Scientist: The target is phosphoribosyl-dephospho-CoA transferase from Desmospora activa, possibly just one domain: MPHYLLRLGKAKDLVTDVTPPEWVGESLCIAPWVVVRRAPVKNGLIPVGVRGKERKQRFAAYLPPGLVQEQISPERLAVARDWQKMRRSRFQQAIAALDVVKAIMERVSLSWGPVGSVGFELATGVPVVKPTSDLDLILRTPDEIPYETAHWLVRALEVVPVRVDVQIETAIGAVALTEYAGEGEKILLRTMNGPVLITREEL

The starting binder is an antibody Fv: VH: EVQLVESGGGLVQPGGSLRLSCAASGFTFSNSIIHWVRQAPGKGLEWVAYIRPDSGRTSYADSVKGRFTISADTSKNTAYLQMNSLRAEDTAVYYCARASYGYTPNFGYWGQGTLVTVSS VL: DIQMTQSPSSLSASVGDRVTITCRASQSIDDFLAWYQQKPGKAPKLLIYSADNLQSGVPSRFSGSRSGTDFTLTISSLQPEDFATYYCQQLDIDTIQWTFGQGTKVEIK

Structure prediction before any mutation:
């Protein structure tokens, strides 16, 4: 599932179309974790991305399911609450903001979790979150989110002192919470085959 | 070092207008929440309004809705409080405030305040 | 609307005394209650956030607690620099409003 963190045994476990840049091996030596991408499965292989130190350092690859050593969901990171005891949370407001986000999310019956740099740092311990980092979240639900709930969430998250970007994970792709709660007749859906515009009824 | 410096306070007649400024430094202004909090002489603290400078989102206390407008200029790292239709009960020291770095929602950083007196 | 009732409005105490200040919410609220200290002519200073978390740099003699709708600030052994006015403050996430208690003045006996 997109945004899951997968631990691999060796950098060579990755299947690549091109020779990886040198930073890929260096990053996997520090933290042998990859992020599941929103992309088609290729010959039973999981689409993954390697995250480097710099924002530009992203490398697309594939991982055989049988070589996954461990997986961590964003939702598991939210339940674990390890950020409350982390010394870095006092200096990185995107991590510290998870206390307020947790309180807000407890008001709704939705599964949620941190993704992006915050999710990666929580899972791996590698200090990738910066003072300017946004807080990226996902929401997962088997059911449609009521409009009033989505609108309330947008308003409630405004009290968080960092930019909070929320994606709603649906059966057919991801939608930004702010767009879902907005007034537009069409919504941008992020699918495994790229973005498409759909109507609210099609969602 | 986080700094918030208020200016623009002074004496104004009832029904008049005044604009306060909050000059910010030492943090990323555009990705923050800036608040105004006031304190009438000898009285307690009262929250007035907030703005998120990057989105322009605002909220106001009921006591000032329709009369006060908060705004921000990210190119100047400055928030403003436009106060219209001023009343005697608006007499107060006006503080600019921001949440603690990493600990929300609270007011961890405060300016020194600017006095607004509404009197004939 | 959520109202915060702070008590007592004032108290007199000696250095070394245990001091307790209570803030009561008119209805159930989240743990987003903060405590502030304010000295005359100065801006408020944050002491406690999220009901019971000590702000960095604040002495350990300050603590916060919650029981139902009652929130308590405790100073375990009052010091000369602790004579000030104390305010509680809550955030109502549902309405996006910040509300302060009326304040408690702590005076030297």
């Amino acid at each position: 599932m997109p945004h899951y963190l997968l631990r691999l045994g060796k950098a060579k476990d990755l299947v690549t179309d091109v020779t990886p840049p040198e930073w890929v091996g260096e990053s996997l030596c520090i933290a042998p974790w990859v992020v599941v991408r929103r992309a088609p499965v290729k010959n039973g292989l999981i689409p993954v991305g390697v995250r480097g130190k710099e924002r530009k350092q992203r490398f697309a690859a594939y991982l055989p399911p049988g070589l996954v050593q461990e997986q961590i969901s964003p939702e598991r990171l939210a339940v674990a609450r390890d950020w409350q005891k982390m010394r870095r949370s006092r200096f990185q407001q995107a991590i510290a903001a998870l206390d307020v986000v947790k309180a807000i999310m407890e008001r709704v019956s939705l599964s949620w979790g941190p993704v992006g740099s915050v999710g990666f740092e929580l899972a791996t311990g590698v200090p990738v979150v910066k003072p300017t980092s946004d807080l990226d979240l996902i929401l997962r639900t088997p059911d449609e989110i009521p409009y009033e709930t989505a609108h309330w969430l947008v308003r409630a998250l405004e009290v968080v002192p960092v930019r909070v970007d929320v994606q709603i994970e649906t059966a057919i792709g991801a939608v930004a919470l702010t767009e879902y709660a907005g007034e537009g007749e069409k919504i941008l859906l992020r699918t495994m085959n790229g973005p498409v515009l759909i109507t609210r009824e099609e969602l | 070092e986080v700094q918030l410096v208020e200016s623009g306070g002074g004496l104004v007649q009832p029904g008049g207008s005044l604009r306060l400024s909050c000059a910010a430094s030492g943090f990323t202004f555009s990705n923050s929440i800036i608040h105004w909090v006031r304190q009438a002489p000898g009285k307690g603290l009262e929250w007035v309004a907030y703005i998120r400078p990057d989105s322009g989102r605002t909220s106001y206390a009921d006591s000032v809705k329709g009369r006060f407008t908060i705004s921000a200029d990210t190119s100047k790292n400055t928030a403003y409080l436009q106060m219209n239709s001023l009343r005697a009960e608006d007499t107060a020291v006006y503080y600019c405030a921001r949440a603690s770095y990493g600990y929300t929602p609270n007011f961890g950083y405060w300016g020194q305040g600017t006095l607004v007196t509404v009197s004939s | 609307d959520i109202q915060m009732t702070q008590s007592p409005s004032s108290l007199s105490a000696s250095v070394g005394d245990r001091v307790t200040i209570t803030c009561r919410a008119s209805q159930s609220i989240d743990d987003f209650l903060a405590w502030y200290q304010q000295k005359p002519g100065k801006a408020p200073k944050l002491l406690i956030y999220s009901a019971d978390n000590l702000q960095s740099g604040v002495p350990s003699r300050f603590s916060g607690s919650r029981s139902g709708t009652d929130f308590t600030l405790t100073i375990s052994s009052l010091q000369p620099e602790d004579f000030a006015t104390y305010y509680c403050q809550q955030l109502d996430i549902d309405t996006i409003q910040w509300t302060f208690g009326q304040g408690t003045k702590v005076e030297i006996k």

Where do they meet?

Colleague: Along the target helices spanning F91 to R107 and W152 to V159, and the loop from V160 to R163. Binder residues carry H: or L:, target residues have no prefix, and numbering is sequential along each chain. All structures and mutation effects here come from computation, not measurement. Each trial is compared with the reference, the best design so far.

Scientist: What does H:R52F do, in CDR-H2?

Colleague: It ranks worse. The arginine lies against E158 and hydrogen-bonds to the backbone of E158, V160 and V162. Phenylalanine cannot donate those bonds, which may be why the variant has no reliable placement.

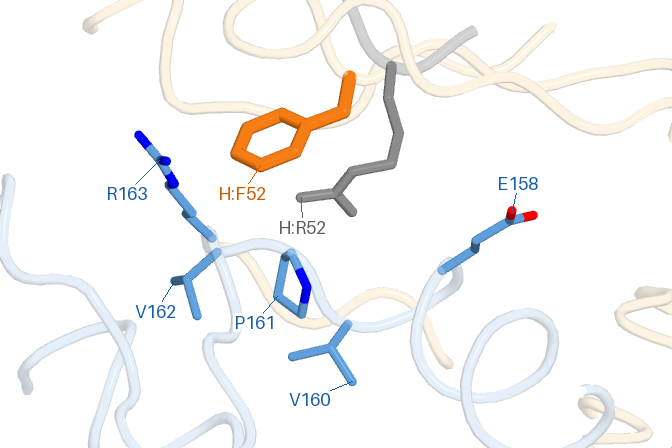
H:R52F near E158, V160 and V162, with the old side chain gray, the new one orange and target residues blue. Each close-up shows one of several predicted models, with close polar atoms joined by dashes; a bond that most other predictions lack is treated as absent in the text.

Scientist: And L:I93A, in CDR-L3?

Colleague: That is predicted to impair binding. Isoleucine rests against I104 and W152, while the alanine variant's position is uncertain. A methyl group is probably too small to cover that hydrophobic patch.

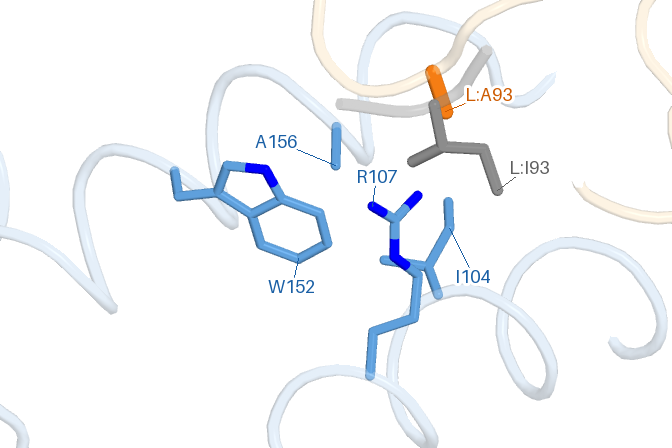
L:I93A with I104, R107 and W152.

Scientist: What about L:Q55L, in CDR-L2?

Colleague: It ranks better and becomes the reference. Neither side chain consistently reaches the target. A salt bridge appears between H:D54 and R163, but the contacts don't explain how this mutation would cause it.

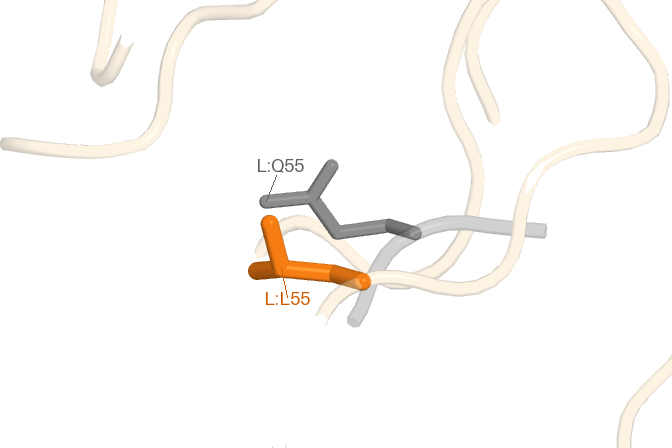
L:Q55L, with no target residue close enough to draw.

Scientist: Next is H:I33V+H:Y101E+H:T104K.

Colleague: The combination ranks far worse. H:I33 in CDR-H1 sits against V159 and P161, while H:Y101 and H:T104 in CDR-H3 only graze the target. No dependable complex emerges. Shortening the isoleucine or putting lysine beside V100 and V159 could be costly, but the effects aren't separated.

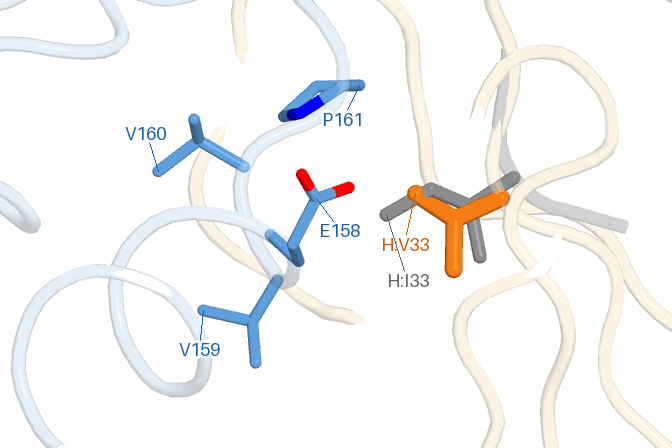
H:I33V with E158, V159, V160 and P161.

Scientist: How does H:N31T+H:R52F+L:W98N fare?

Colleague: It is predicted to impair binding severely. H:N31 in CDR-H1 has only light contacts, but the trial removes both the arginine's hydrogen bond donors and the CDR-L3 tryptophan covering V159. The pose is unresolved. H:R52F alone costs less, so the other mutations probably add to the damage.

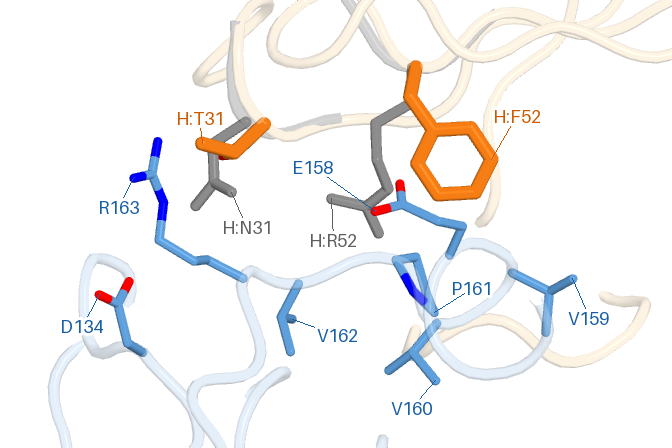
H:R52F and H:N31T, laid onto the earlier pose, near D134 and E158 to R163.

Scientist: And H:R52N by itself?

Colleague: It ranks far worse, and no trustworthy pose remains. Asparagine can donate hydrogen bonds, but it is short and neutral. It likely cannot reach the same backbone oxygens, and it cannot replace the reference's salt bridge to E158.

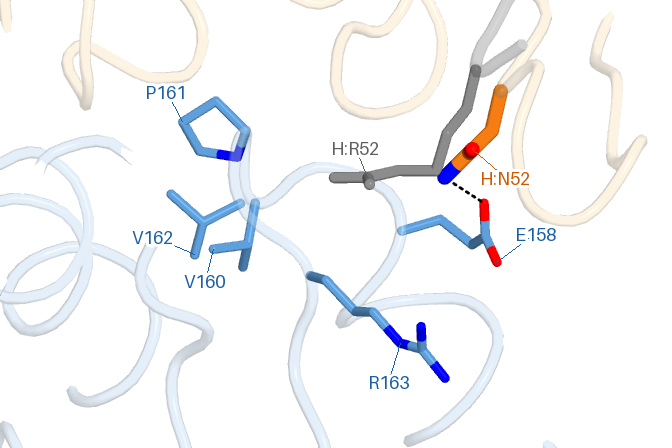
H:R52N with E158, V160 and V162.

Scientist: What happens with H:Y101N+H:T104N+L:L91I?

Colleague: This trial ranks worse. Both asparagines make only glancing contacts, like the residues they replace. In CDR-L3, leucine's packing against V159 fades to a light touch with isoleucine. L:I93 gains V159 but loses I104, L:F32 loses V100, and the R163 salt bridge goes. Looser hydrophobic packing may outweigh a new backbone hydrogen bond from L:D94 to R155.

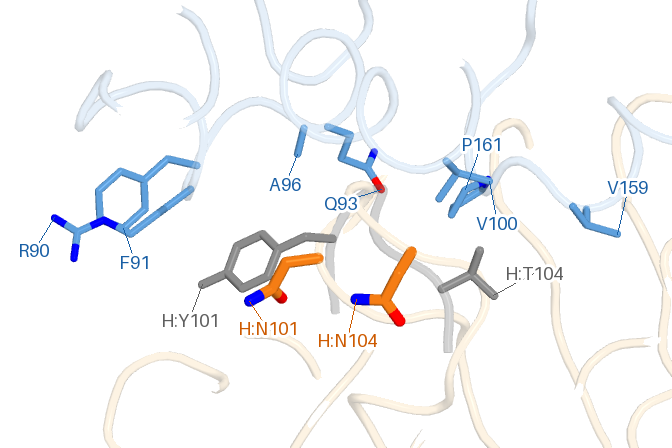
H:Y101N and H:T104N near R90, Q93, V100 and P161.

Scientist: What of H:G102R, in CDR-H3?

Colleague: The mutation is predicted to impair binding. Glycine skims Q93, A96, A97 and P161, whereas arginine leans on F91. Some packing is gained on P161 and V159, but L:W98 loses V159 and H:D54 loses R163. The long side chain may push the interface out of register.

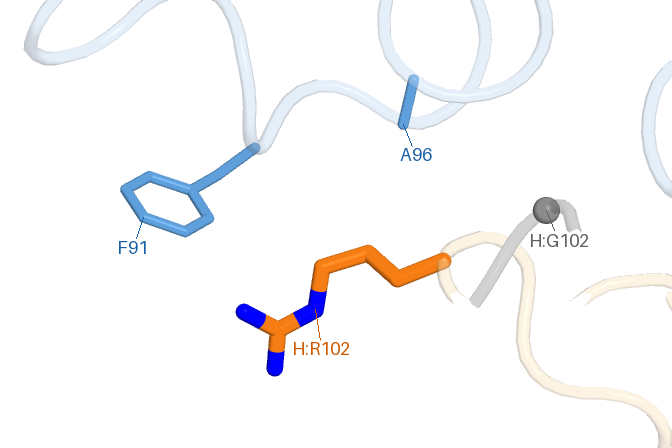
H:G102R near F91 and A96, with the old binder laid onto the new pose.

Scientist: Then H:R52N+H:R57S+H:Y103T?

Colleague: It ranks far worse, with no credible docking. In the reference, H:R57 of CDR-H2 lies against E158, near the like charge of R155, and H:Y103 of CDR-H3 covers A96. Serine would remove that possible repulsion, but H:R52N alone already causes a large drop, so little can be read about its companions.

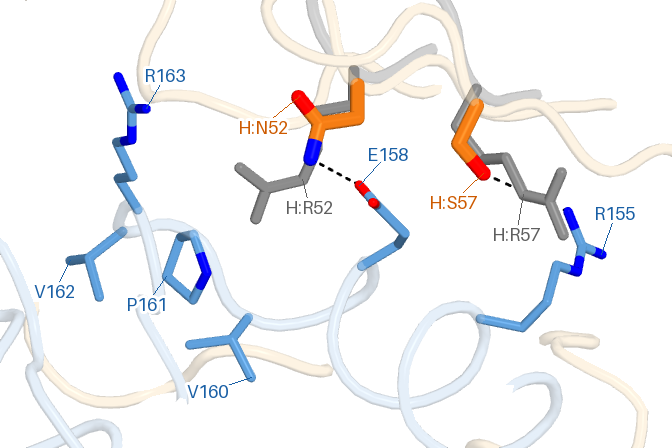
H:R52N and H:R57S near R155, E158 and V160.

Scientist: And H:R52N+H:S55D+L:D94N?

Colleague: Again, it is predicted to impair binding greatly. Besides losing H:R52, it replaces a CDR-H2 serine that hydrogen-bonds to E158 with a potentially repelling acid, and neutralizes the CDR-L3 aspartate paired with R107. The placement is uncertain, and H:R52N could account for the result by itself.

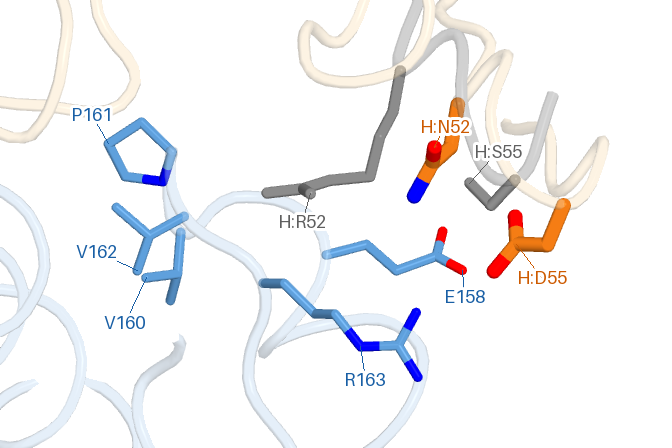
H:R52N and H:S55D near E158, V160 and R163.

Scientist: How about H:I33R+H:S55D+H:Y101L?

Colleague: That ranks far worse, and the complex cannot be placed with confidence. Leucine replaces a lightly engaged tyrosine. The likelier problems are a charged arginine against hydrophobic V159 and P161, and aspartate beside E158, though neither is isolated.

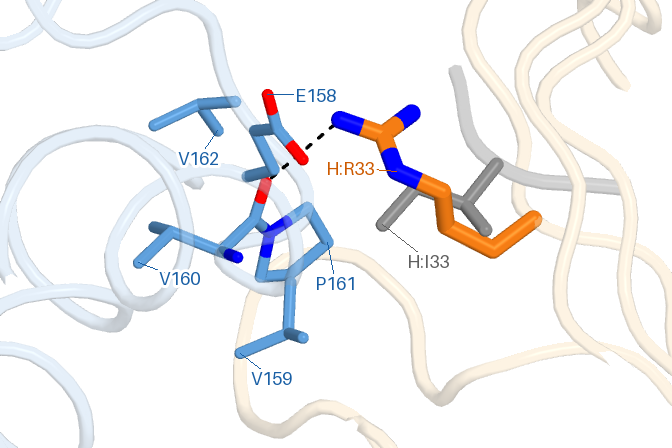
H:I33R with E158, V159 and P161.

Scientist: What does H:Y101E+H:P105V+L:I93V give?

Colleague: It is predicted to improve binding, and all three mutations enter the reference. H:P105 in CDR-H3 has no consistent contact in the preceding reference, whereas valine nestles against V100 and V159. L:V93 meets W152, where isoleucine meets I104 and R107, and H:E101 just brushes Q93 and A96. The added hydrophobic packing is a plausible cause, though no mutation can be credited alone. H:R52 loses its E158 salt bridge but keeps its backbone bonds.

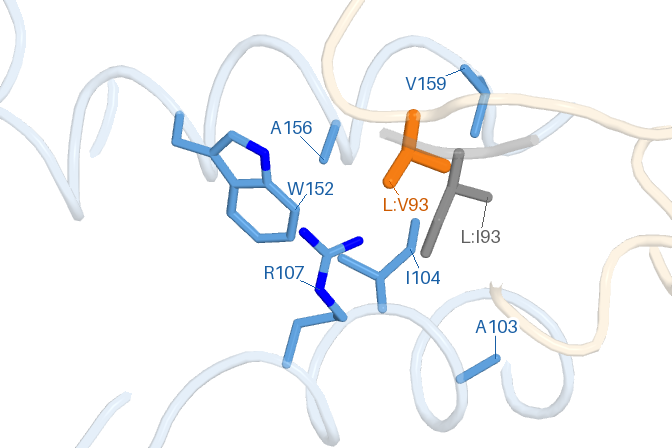
L:I93V with I104, R107, W152 and V159.

Scientist: Next, H:Y103F+L:D94V+L:I96S?

Colleague: The variant ranks worse. Phenylalanine contacts A96 more lightly than tyrosine. L:V94 rests against R107 and keeps a backbone hydrogen bond to W152, but gives up aspartate's salt bridge and the backbone bond to R155. Serine in CDR-L3 loses isoleucine's packing on V159, a contact H:V105 also loses, and the bonds to R163 disappear. Reduced cover on V159 and fewer polar bonds could both contribute.

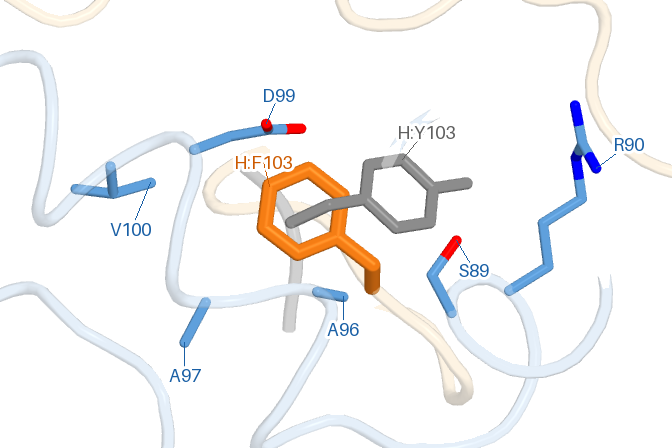
H:Y103F with R90, A96 and V100.

Scientist: And H:R52L+H:G102V+L:I96M?

Colleague: It ranks far worse, leaving the pose in doubt. Leucine cannot make the arginine's bonds to the target backbone, which is the likeliest cause. Any effect of valine near A96, or of the more flexible methionine at V159, is obscured.

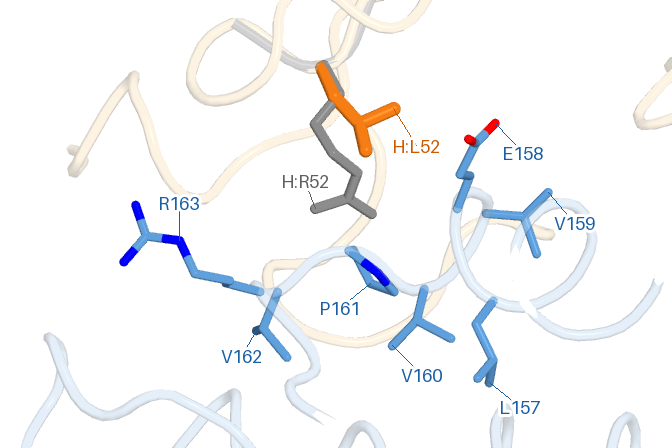
H:R52L, laid onto the earlier pose, near E158, V160 and V162.

Scientist: What about H:N31G+H:R52A+H:G102Y?

Colleague: It is predicted to impair binding sharply, with no convincing placement. Glycine removes the asparagine now hydrogen-bonded to R163's backbone, alanine removes the arginine's donors, and tyrosine adds bulk near A96. Losing H:R52 probably matters, but the shares are unknown.

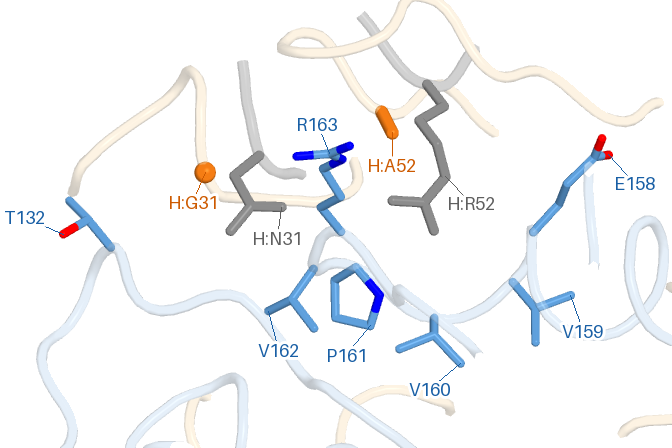
H:R52A and H:N31G near T132 and E158 to R163.

Scientist: And H:G102T+L:F32L+L:D94T?

Colleague: This ranks better and becomes the reference. H:T102 lightly contacts F91 and A96. In CDR-L1, leucine lies against D99 and V100, where phenylalanine covers V100, A103 and I104. L:T94 trades the R107 salt bridge for a hydrogen bond and keeps a backbone bond to W152.

The pose shifts: H:I33 gains V160, and H:R52 packs against E158 and bonds to P161's backbone. Meanwhile H:N31 loses R163, H:Y103 loses A96 and L:L91 loses V159. A closer fit around the target loop may explain the gain, but no single mutation is isolated.

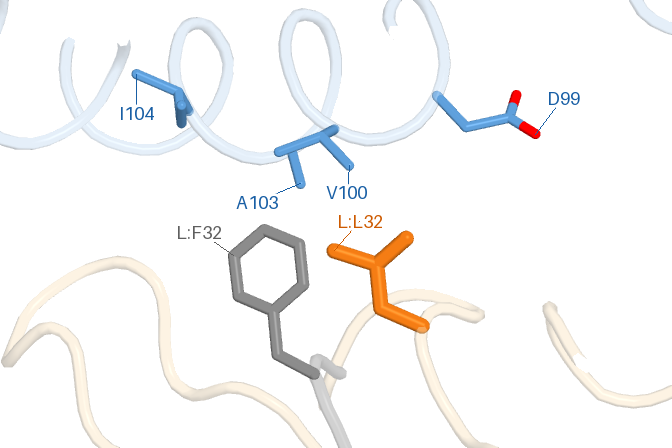
L:F32L with D99, V100, A103 and I104.

Scientist: Which design is best overall?

Colleague: The one carrying H:Y101E+H:G102T+H:P105V+L:F32L+L:Q55L+L:I93V+L:D94T. It ranks far better than the start, with moderate confidence in its predicted interface.

Its sequence is: VH: EVQLVESGGGLVQPGGSLRLSCAASGFTFSNSIIHWVRQAPGKGLEWVAYIRPDSGRTSYADSVKGRFTISADTSKNTAYLQMNSLRAEDTAVYYCARASETYTVNFGYWGQGTLVTVSS VL: DIQMTQSPSSLSASVGDRVTITCRASQSIDDLLAWYQQKPGKAPKLLIYSADNLLSGVPSRFSGSRSGTDFTLTISSLQPEDFATYYCQQLDVTTIQWTFGQGTKVEIK

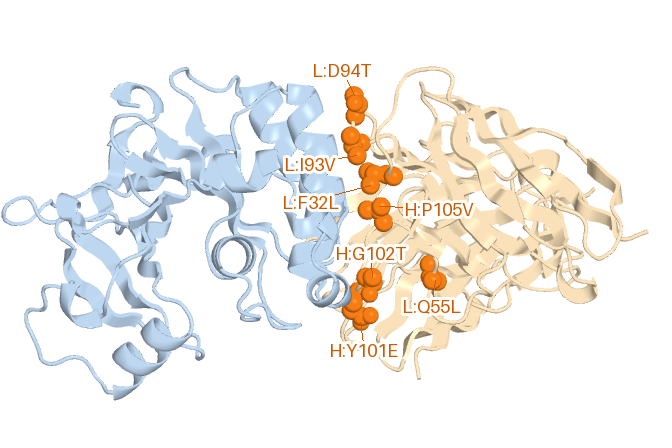
The final complex, with the target pale blue, the binder pale orange and side chains that differ from the start as orange spheres.

Scientist: So what does this target want from a binder?

Colleague: The predictions most clearly favor arginine at H:52, a long donor that reaches the backbone around E158 to P161. Every variant replacing it ranks worse.

They also favor hydrophobic cover over V100 and V159 to P161, supplied by H:I33, H:V105, L:L32 and L:W98. L:93 suits a branched hydrophobic residue, isoleucine or valine, near I104. R107 pairs with acidic L:D30 and a polar partner at L:94, which need not be charged. Leucine is favored at L:55, for unclear reasons.

Avoid alanine at L:93 and arginine at H:102, although the smaller threonine is accommodated there. On weaker evidence from combined mutations, also avoid a charge at H:33, an acid at H:55 beside E158, and small polar residues at L:96 or L:98 facing V159.